# Shaping an antibody against an acyl-CoA thioesterase

A phenylalanine on a helix of the target, an acyl-CoA thioesterase from Alphaproteobacteria, touches both chains of the starting antibody Fv. Around it, the site mixes greasy side chains, accessible backbone and a few charges. All structures and outcomes here are computed predictions, and none has been tested by experiment.

Target sequence: MKKTAHDPASLVRPEYYRIWARDHVRFADMDMFGHCNNKAFATFFEEGRIAFAEACGMALDPGEMGRAMIRNSISYRAEMFLGDEVRIGVALLEMGRGFITLGSALFCGDVCTATEEAVLAFFDRSTKRMCPLPASLRAKLESML

Starting antibody: VH: DVQLQESGPGLVKPSQSLSLTCSVTGYSITSGGFWNWIRQFPGNKLEWMGYISYSGYTRYNPSLKNRVSITRDTSKNQFFLKLNSVTAEDTARYYCTRATSMSAYWGQGTLVTVSA VL: DIVMTQSQKFMSTSVGDRVSITCKASQNIKNYLAWYQQKPGQSPKLLIYSASKRYTGVPDRFTGSGSGTDFTLTINNMKSEDLADYFCQQLDKLPLTFGAGTKLELK

Numbering runs sequentially along each chain. Each mutant is built on the running best and compared with it.

## 1. Heavy-chain R98→T

Consider heavy-chain R98→T in CDR-H3. Does it raise, lower or preserve predicted binding? It roughly preserves it.

Arginine hydrogen-bonds to the backbone of target M32, whereas threonine makes no lasting contact. The bond from heavy-chain S101 to the backbone of target M30 also goes, while packing on target E79 and F81 appears elsewhere. The lost bonds seem dispensable or compensated. The starting design remains the running best.

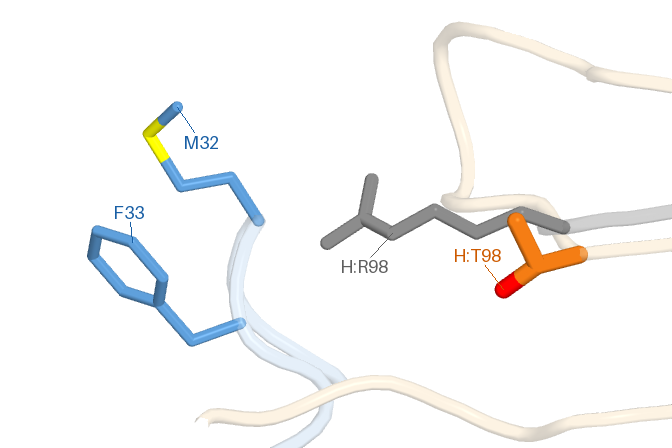
Heavy-chain R98→T beside target M32 and F33, with the old side chain gray, the new one orange and target residues blue. Only one of the repeated predictions is pictured each time, with dashes for its possible hydrogen bonds; the text counts only contacts that most of the models share.

## 2. Heavy-chain G33→H and R59→K

After heavy-chain G33→H and R59→K, does predicted binding go down? No, it goes up instead.

In CDR-H1, histidine keeps glycine's backbone bond to target F33, adds one to target G34 and rests against both. In CDR-H2, lysine retains arginine's salt bridge to target D84 but drops its hydrogen bond to target G83. The added histidine surface may explain the gain, though the two effects cannot be separated. Both substitutions are carried forward.

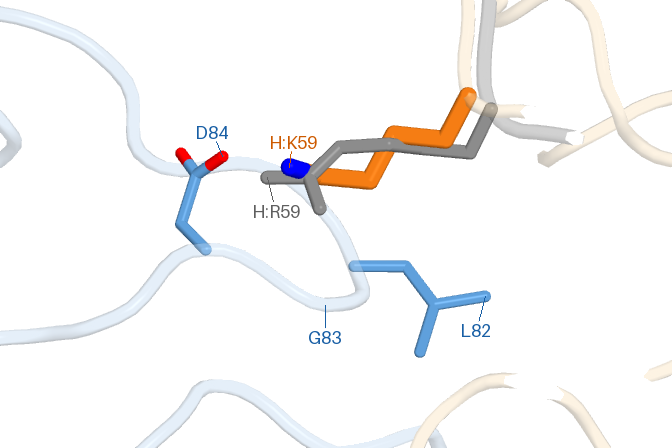
Heavy-chain R59→K with target L82, G83 and D84.

## 3. Heavy-chain G32→N

What happens to affinity when heavy-chain G32→N is introduced? Predicted affinity falls sharply.

This CDR-H1 glycine only grazes target F33 and H35. The mutant cannot be placed reliably on the target, so its contacts are unknown. Perhaps the loop lacks room for a side chain, or needs glycine's backbone freedom. Glycine stays.

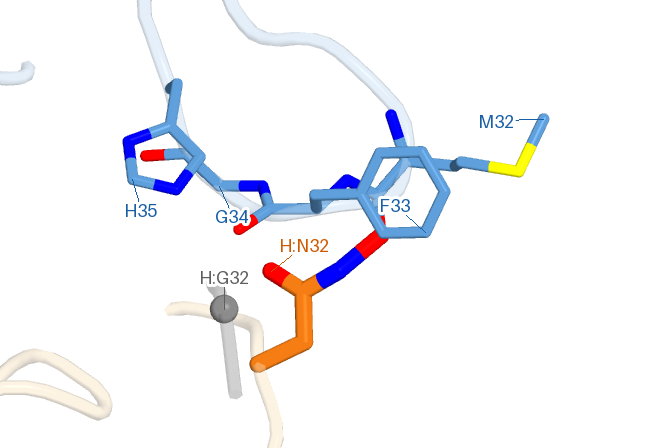
Heavy-chain G32→N with target M32, F33, G34 and H35.

## 4. Heavy-chain S53→N

Would heavy-chain S53→N be a step backward? No, the prediction is more like standing still.

This CDR-H2 serine lies against target F81, which asparagine only brushes. Heavy-chain H33 loses its hold on target G34, and heavy-chain S31 its bond to target H35, at no evident cost. The running best is unchanged.

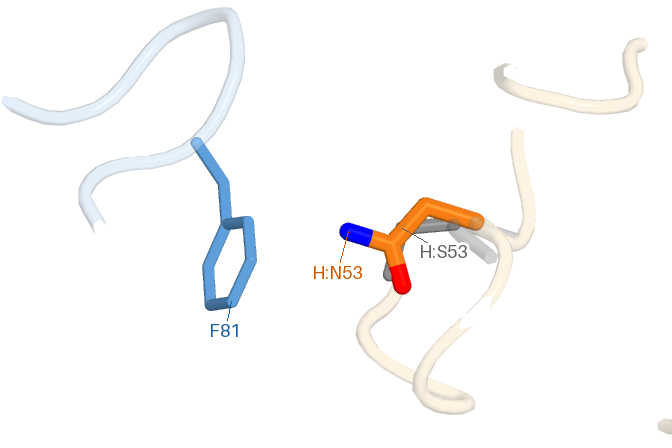
Heavy-chain S53→N beside target F81.

## 5. Heavy-chain F34→Y

Consider heavy-chain F34→Y in CDR-H1. Does it raise, lower or preserve modelled binding? It raises it.

Phenylalanine nestles among target M30, F81 and L82. Tyrosine keeps these contacts, reaches the helix residue F27 of the target and hydrogen-bonds to the backbone of target L82. Its hydroxyl probably adds a polar anchor without sacrificing ring packing. Heavy-chain H33 loses its backbone bond to target G34, yet this mutant becomes the running best.

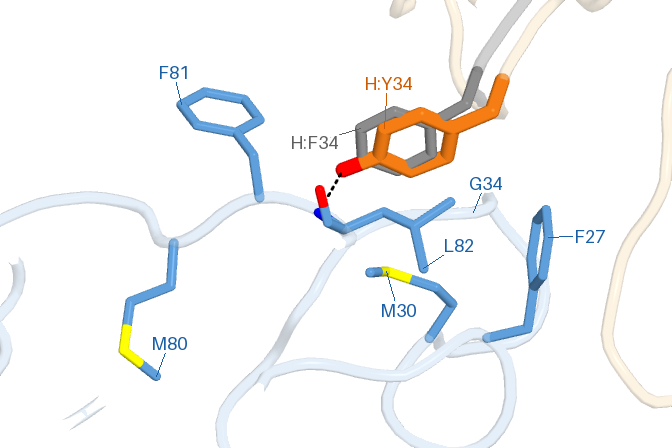
Heavy-chain F34→Y among target F27, M30, G34, M80, F81 and L82.

## 6. Light-chain L91→R

After light-chain L91→R, does computed binding go down? No, it stays about level.

Both side chains lean on target F27 from CDR-L3, so arginine's hydrocarbon stem may stand in for leucine. That target ring also trades contact with heavy-chain Y34 for contact with heavy-chain A99. Leucine is retained.

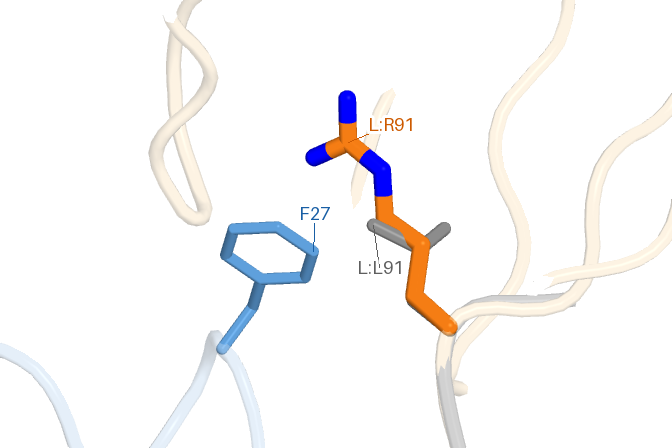
Light-chain L91→R beside target F27.

## 7. Heavy-chain S55→A and light-chain D92→Y

What happens to affinity when heavy-chain S55→A and light-chain D92→Y come together? Predicted affinity falls steeply.

In CDR-H2, alanine touches target F81 as serine does. In CDR-L3, aspartate forms a salt bridge with target R26 and a side-chain hydrogen bond with target H24. Tyrosine replaces these with packing, though the backbone bond to target H24 survives. The lost charge pair is the likelier cause, but neither substitution is tested alone. Both are discarded.

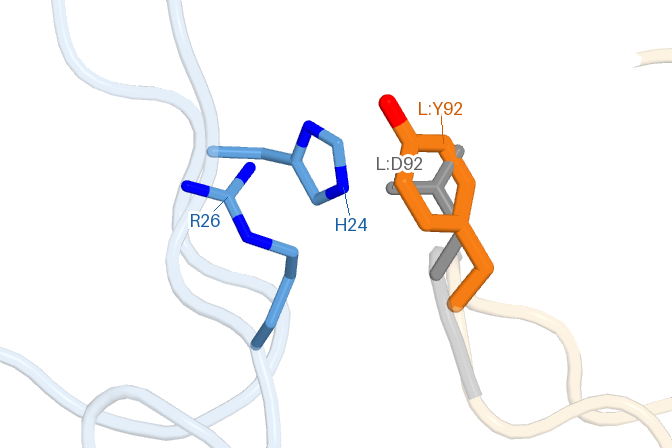
Light-chain D92→Y with target H24 and R26.

## 8. Heavy-chain Y51→M and K59→Q

Would heavy-chain Y51→M with K59→Q be a step backward? Yes, predicted binding worsens greatly.

Tyrosine presses against target L82 and hydrogen-bonds to its backbone, while methionine scarcely reaches it. Glutamine finds that backbone but, being neutral, gives up lysine's salt bridge to target D84. Contacts around target F33 also rearrange. Either CDR-H2 substitution could be responsible, and neither is kept.

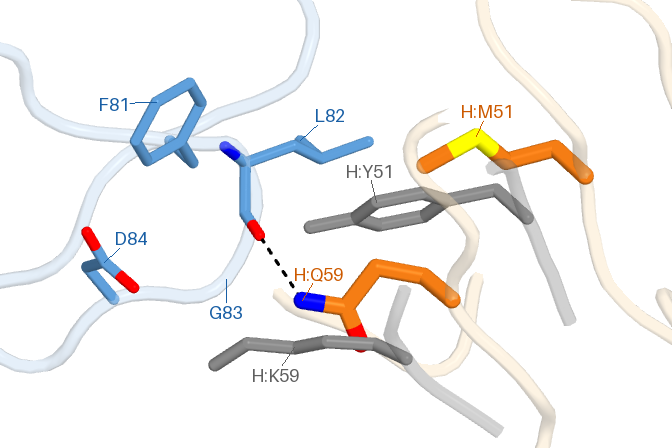
Heavy-chain Y51→M and K59→Q with target F81, L82, G83 and D84.

## 9. Heavy-chain S53→N

Consider heavy-chain S53→N again, now alongside heavy-chain Y34. Does it raise, lower or preserve predicted binding? This time it raises it.

Serine and asparagine both merely skim target F81, so direct contacts do not explain the gain. Heavy-chain H33 recovers its backbone bond to target G34, which the same substitution removes in mutant 4. This suggests an indirect effect that depends on the surrounding residues. Asparagine joins the running best.

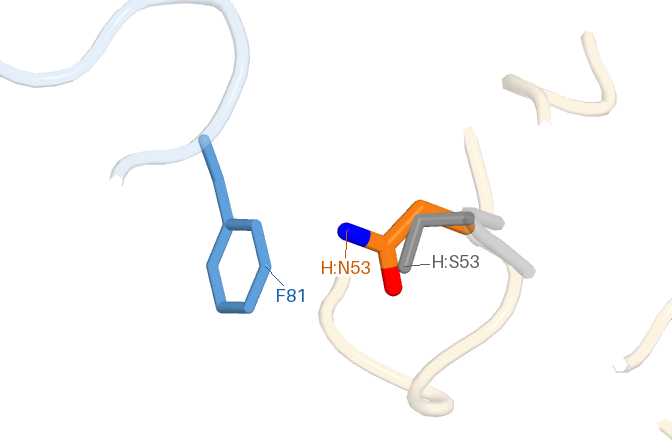
Heavy-chain S53→N next to target F81.

## 10. Heavy-chain K59→E and S101→G

After heavy-chain K59→E and S101→G, does expected binding go down? Yes, a long way.

Lysine pairs with target D84, and the CDR-H3 serine sits against target F27 and A28. No trustworthy arrangement emerges for the mutant. Glutamate may repel target D84, while glycine may shed packing and loosen its loop, but their shares are unknown. Neither is adopted.

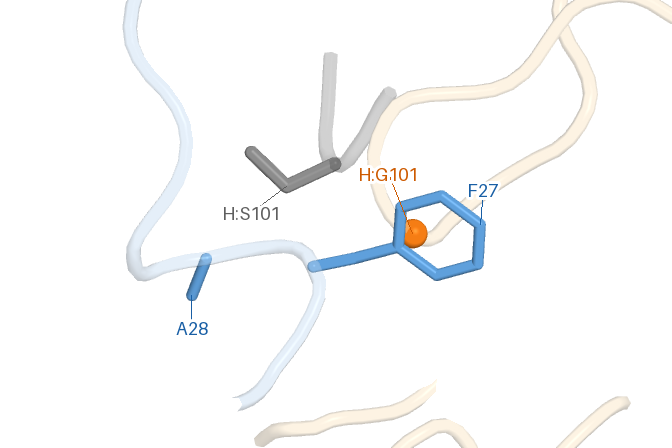
Heavy-chain S101→G with target F27 and A28, the mutant overlaid on the earlier design's pose.

## 11. Heavy-chain Y51→Q

What happens to affinity when heavy-chain Y51→Q is introduced alone? Computed affinity drops heavily.

Glutamine hardly meets target L82, losing both tyrosine's packing and its bond to the backbone. The bond between heavy-chain H33 and target G34 goes too. A polar group alone seems insufficient, perhaps because the rigid ring supplies both reach and surface. Tyrosine stays.

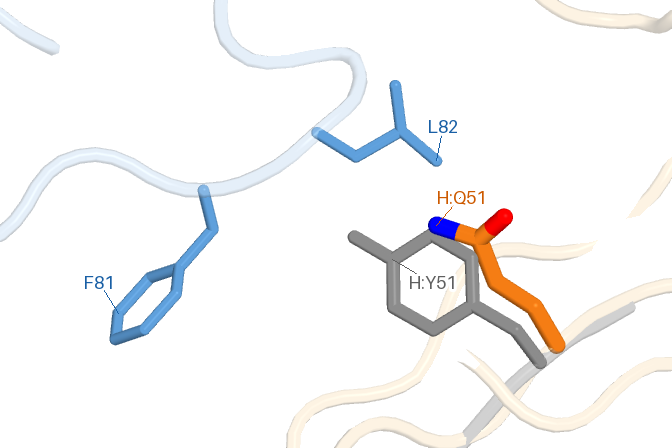
Heavy-chain Y51→Q with target F81 and L82.

## 12. Light-chain Y32→W

Would light-chain Y32→W in CDR-L1 be a step backward? Yes, modelled binding worsens.

Both rings lie against target R26 and A28, so the direct contacts offer no explanation. Elsewhere, heavy-chain Y57 gains a hydrogen bond to target D84, but light-chain D92 loses one to target H24, and heavy-chain H33 one to target G34. The bulkier ring may nudge the interface out of line. It is not kept.

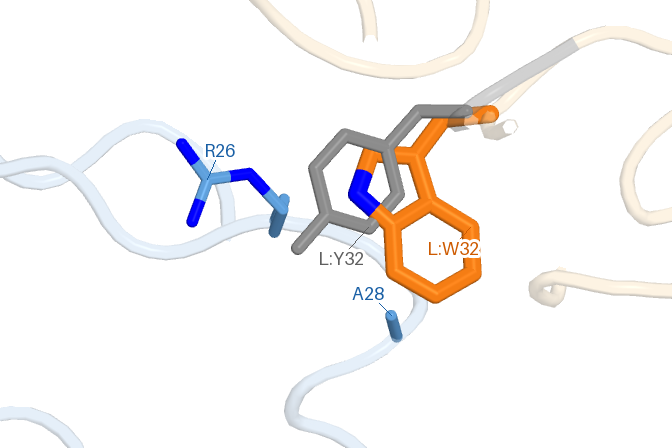
Light-chain Y32→W with target R26 and A28.

## 13. Heavy-chain Y54→I

Consider heavy-chain Y54→I in CDR-H2. Does it raise, lower or preserve predicted binding? It lowers it greatly.

Tyrosine spans target H35, E79 and F81 and hydrogen-bonds to the glutamate. Isoleucine, shorter and without a hydroxyl, makes only glancing contact with target F33 and H35. CDR-H1 gains bonds to target G34 but loses others to target M32, F33 and H35. Hydrophobicity alone apparently cannot replace tyrosine, which is retained.

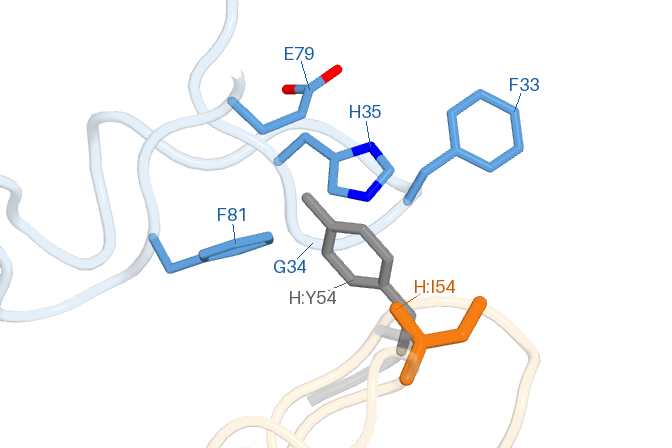
Heavy-chain Y54→I with target F33, G34, H35, E79 and F81.

## 14. Heavy-chain Y51→W and light-chain L94→I

After heavy-chain Y51→W and light-chain L94→I, does predicted binding go down? Yes, it does.

Tryptophan still covers target L82 but lacks tyrosine's bond to its backbone. In CDR-L3, leucine contacts target L82 and G83, whereas isoleucine just brushes the glycine. The salt bridge from heavy-chain K59 to target D84 also breaks. The decline cannot be assigned to either substitution, and both are dropped.

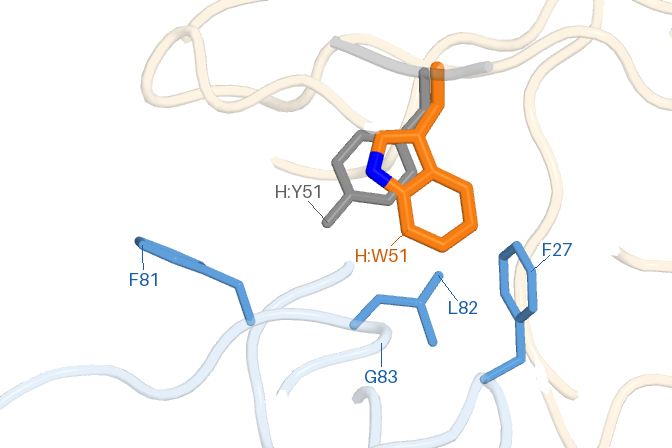
Heavy-chain Y51→W with target F27, F81, L82 and G83.

## What this target wants

The overall best is mutant 9, carrying heavy-chain G33→H, F34→Y, S53→N and R59→K. It is predicted to bind far better than the start, with moderate confidence in the modelled interface.

Final antibody: VH: DVQLQESGPGLVKPSQSLSLTCSVTGYSITSGHYWNWIRQFPGNKLEWMGYINYSGYTKYNPSLKNRVSITRDTSKNQFFLKLNSVTAEDTARYYCTRATSMSAYWGQGTLVTVSA VL: DIVMTQSQKFMSTSVGDRVSITCKASQNIKNYLAWYQQKPGQSPKLLIYSASKRYTGVPDRFTGSGSGTDFTLTINNMKSEDLADYFCQQLDKLPLTFGAGTKLELK

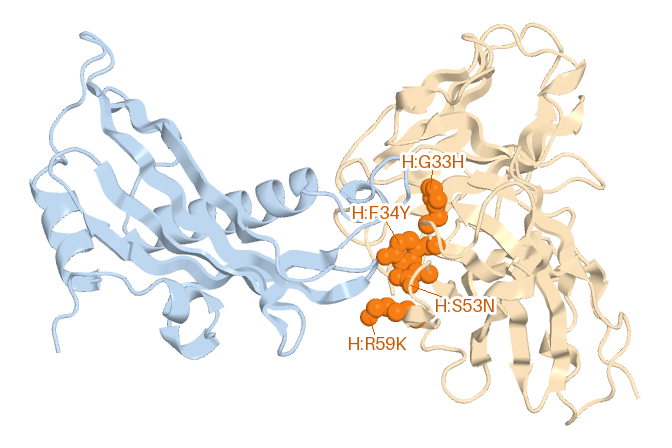
The whole final complex, with the target pale blue, the antibody pale orange and side chains that differ from the start as orange spheres.

The predictions favor tyrosines at heavy-chain 34, 51 and 54, each combining ring packing with a hydrogen bond to the target loop from E79 to L82. They also appear to favor complementary charges, with heavy-chain K59 facing target D84 and light-chain D92 facing target R26, although that evidence comes from paired substitutions.

Along target F33 to H35, the preferred design keeps glycine at heavy-chain 32 and has histidine at 33, whose benefit is seen only together with heavy-chain K59. Asparagine at heavy-chain 53 helps only with heavy-chain Y34 present. Heavy-chain 98 tolerates threonine, and light-chain 91 tolerates arginine.

The predictions argue against crowding heavy-chain 32, enlarging light-chain Y32, removing or reversing the paired charges, and exchanging heavy-chain Y51 or Y54 for side chains that offer only packing or only polarity.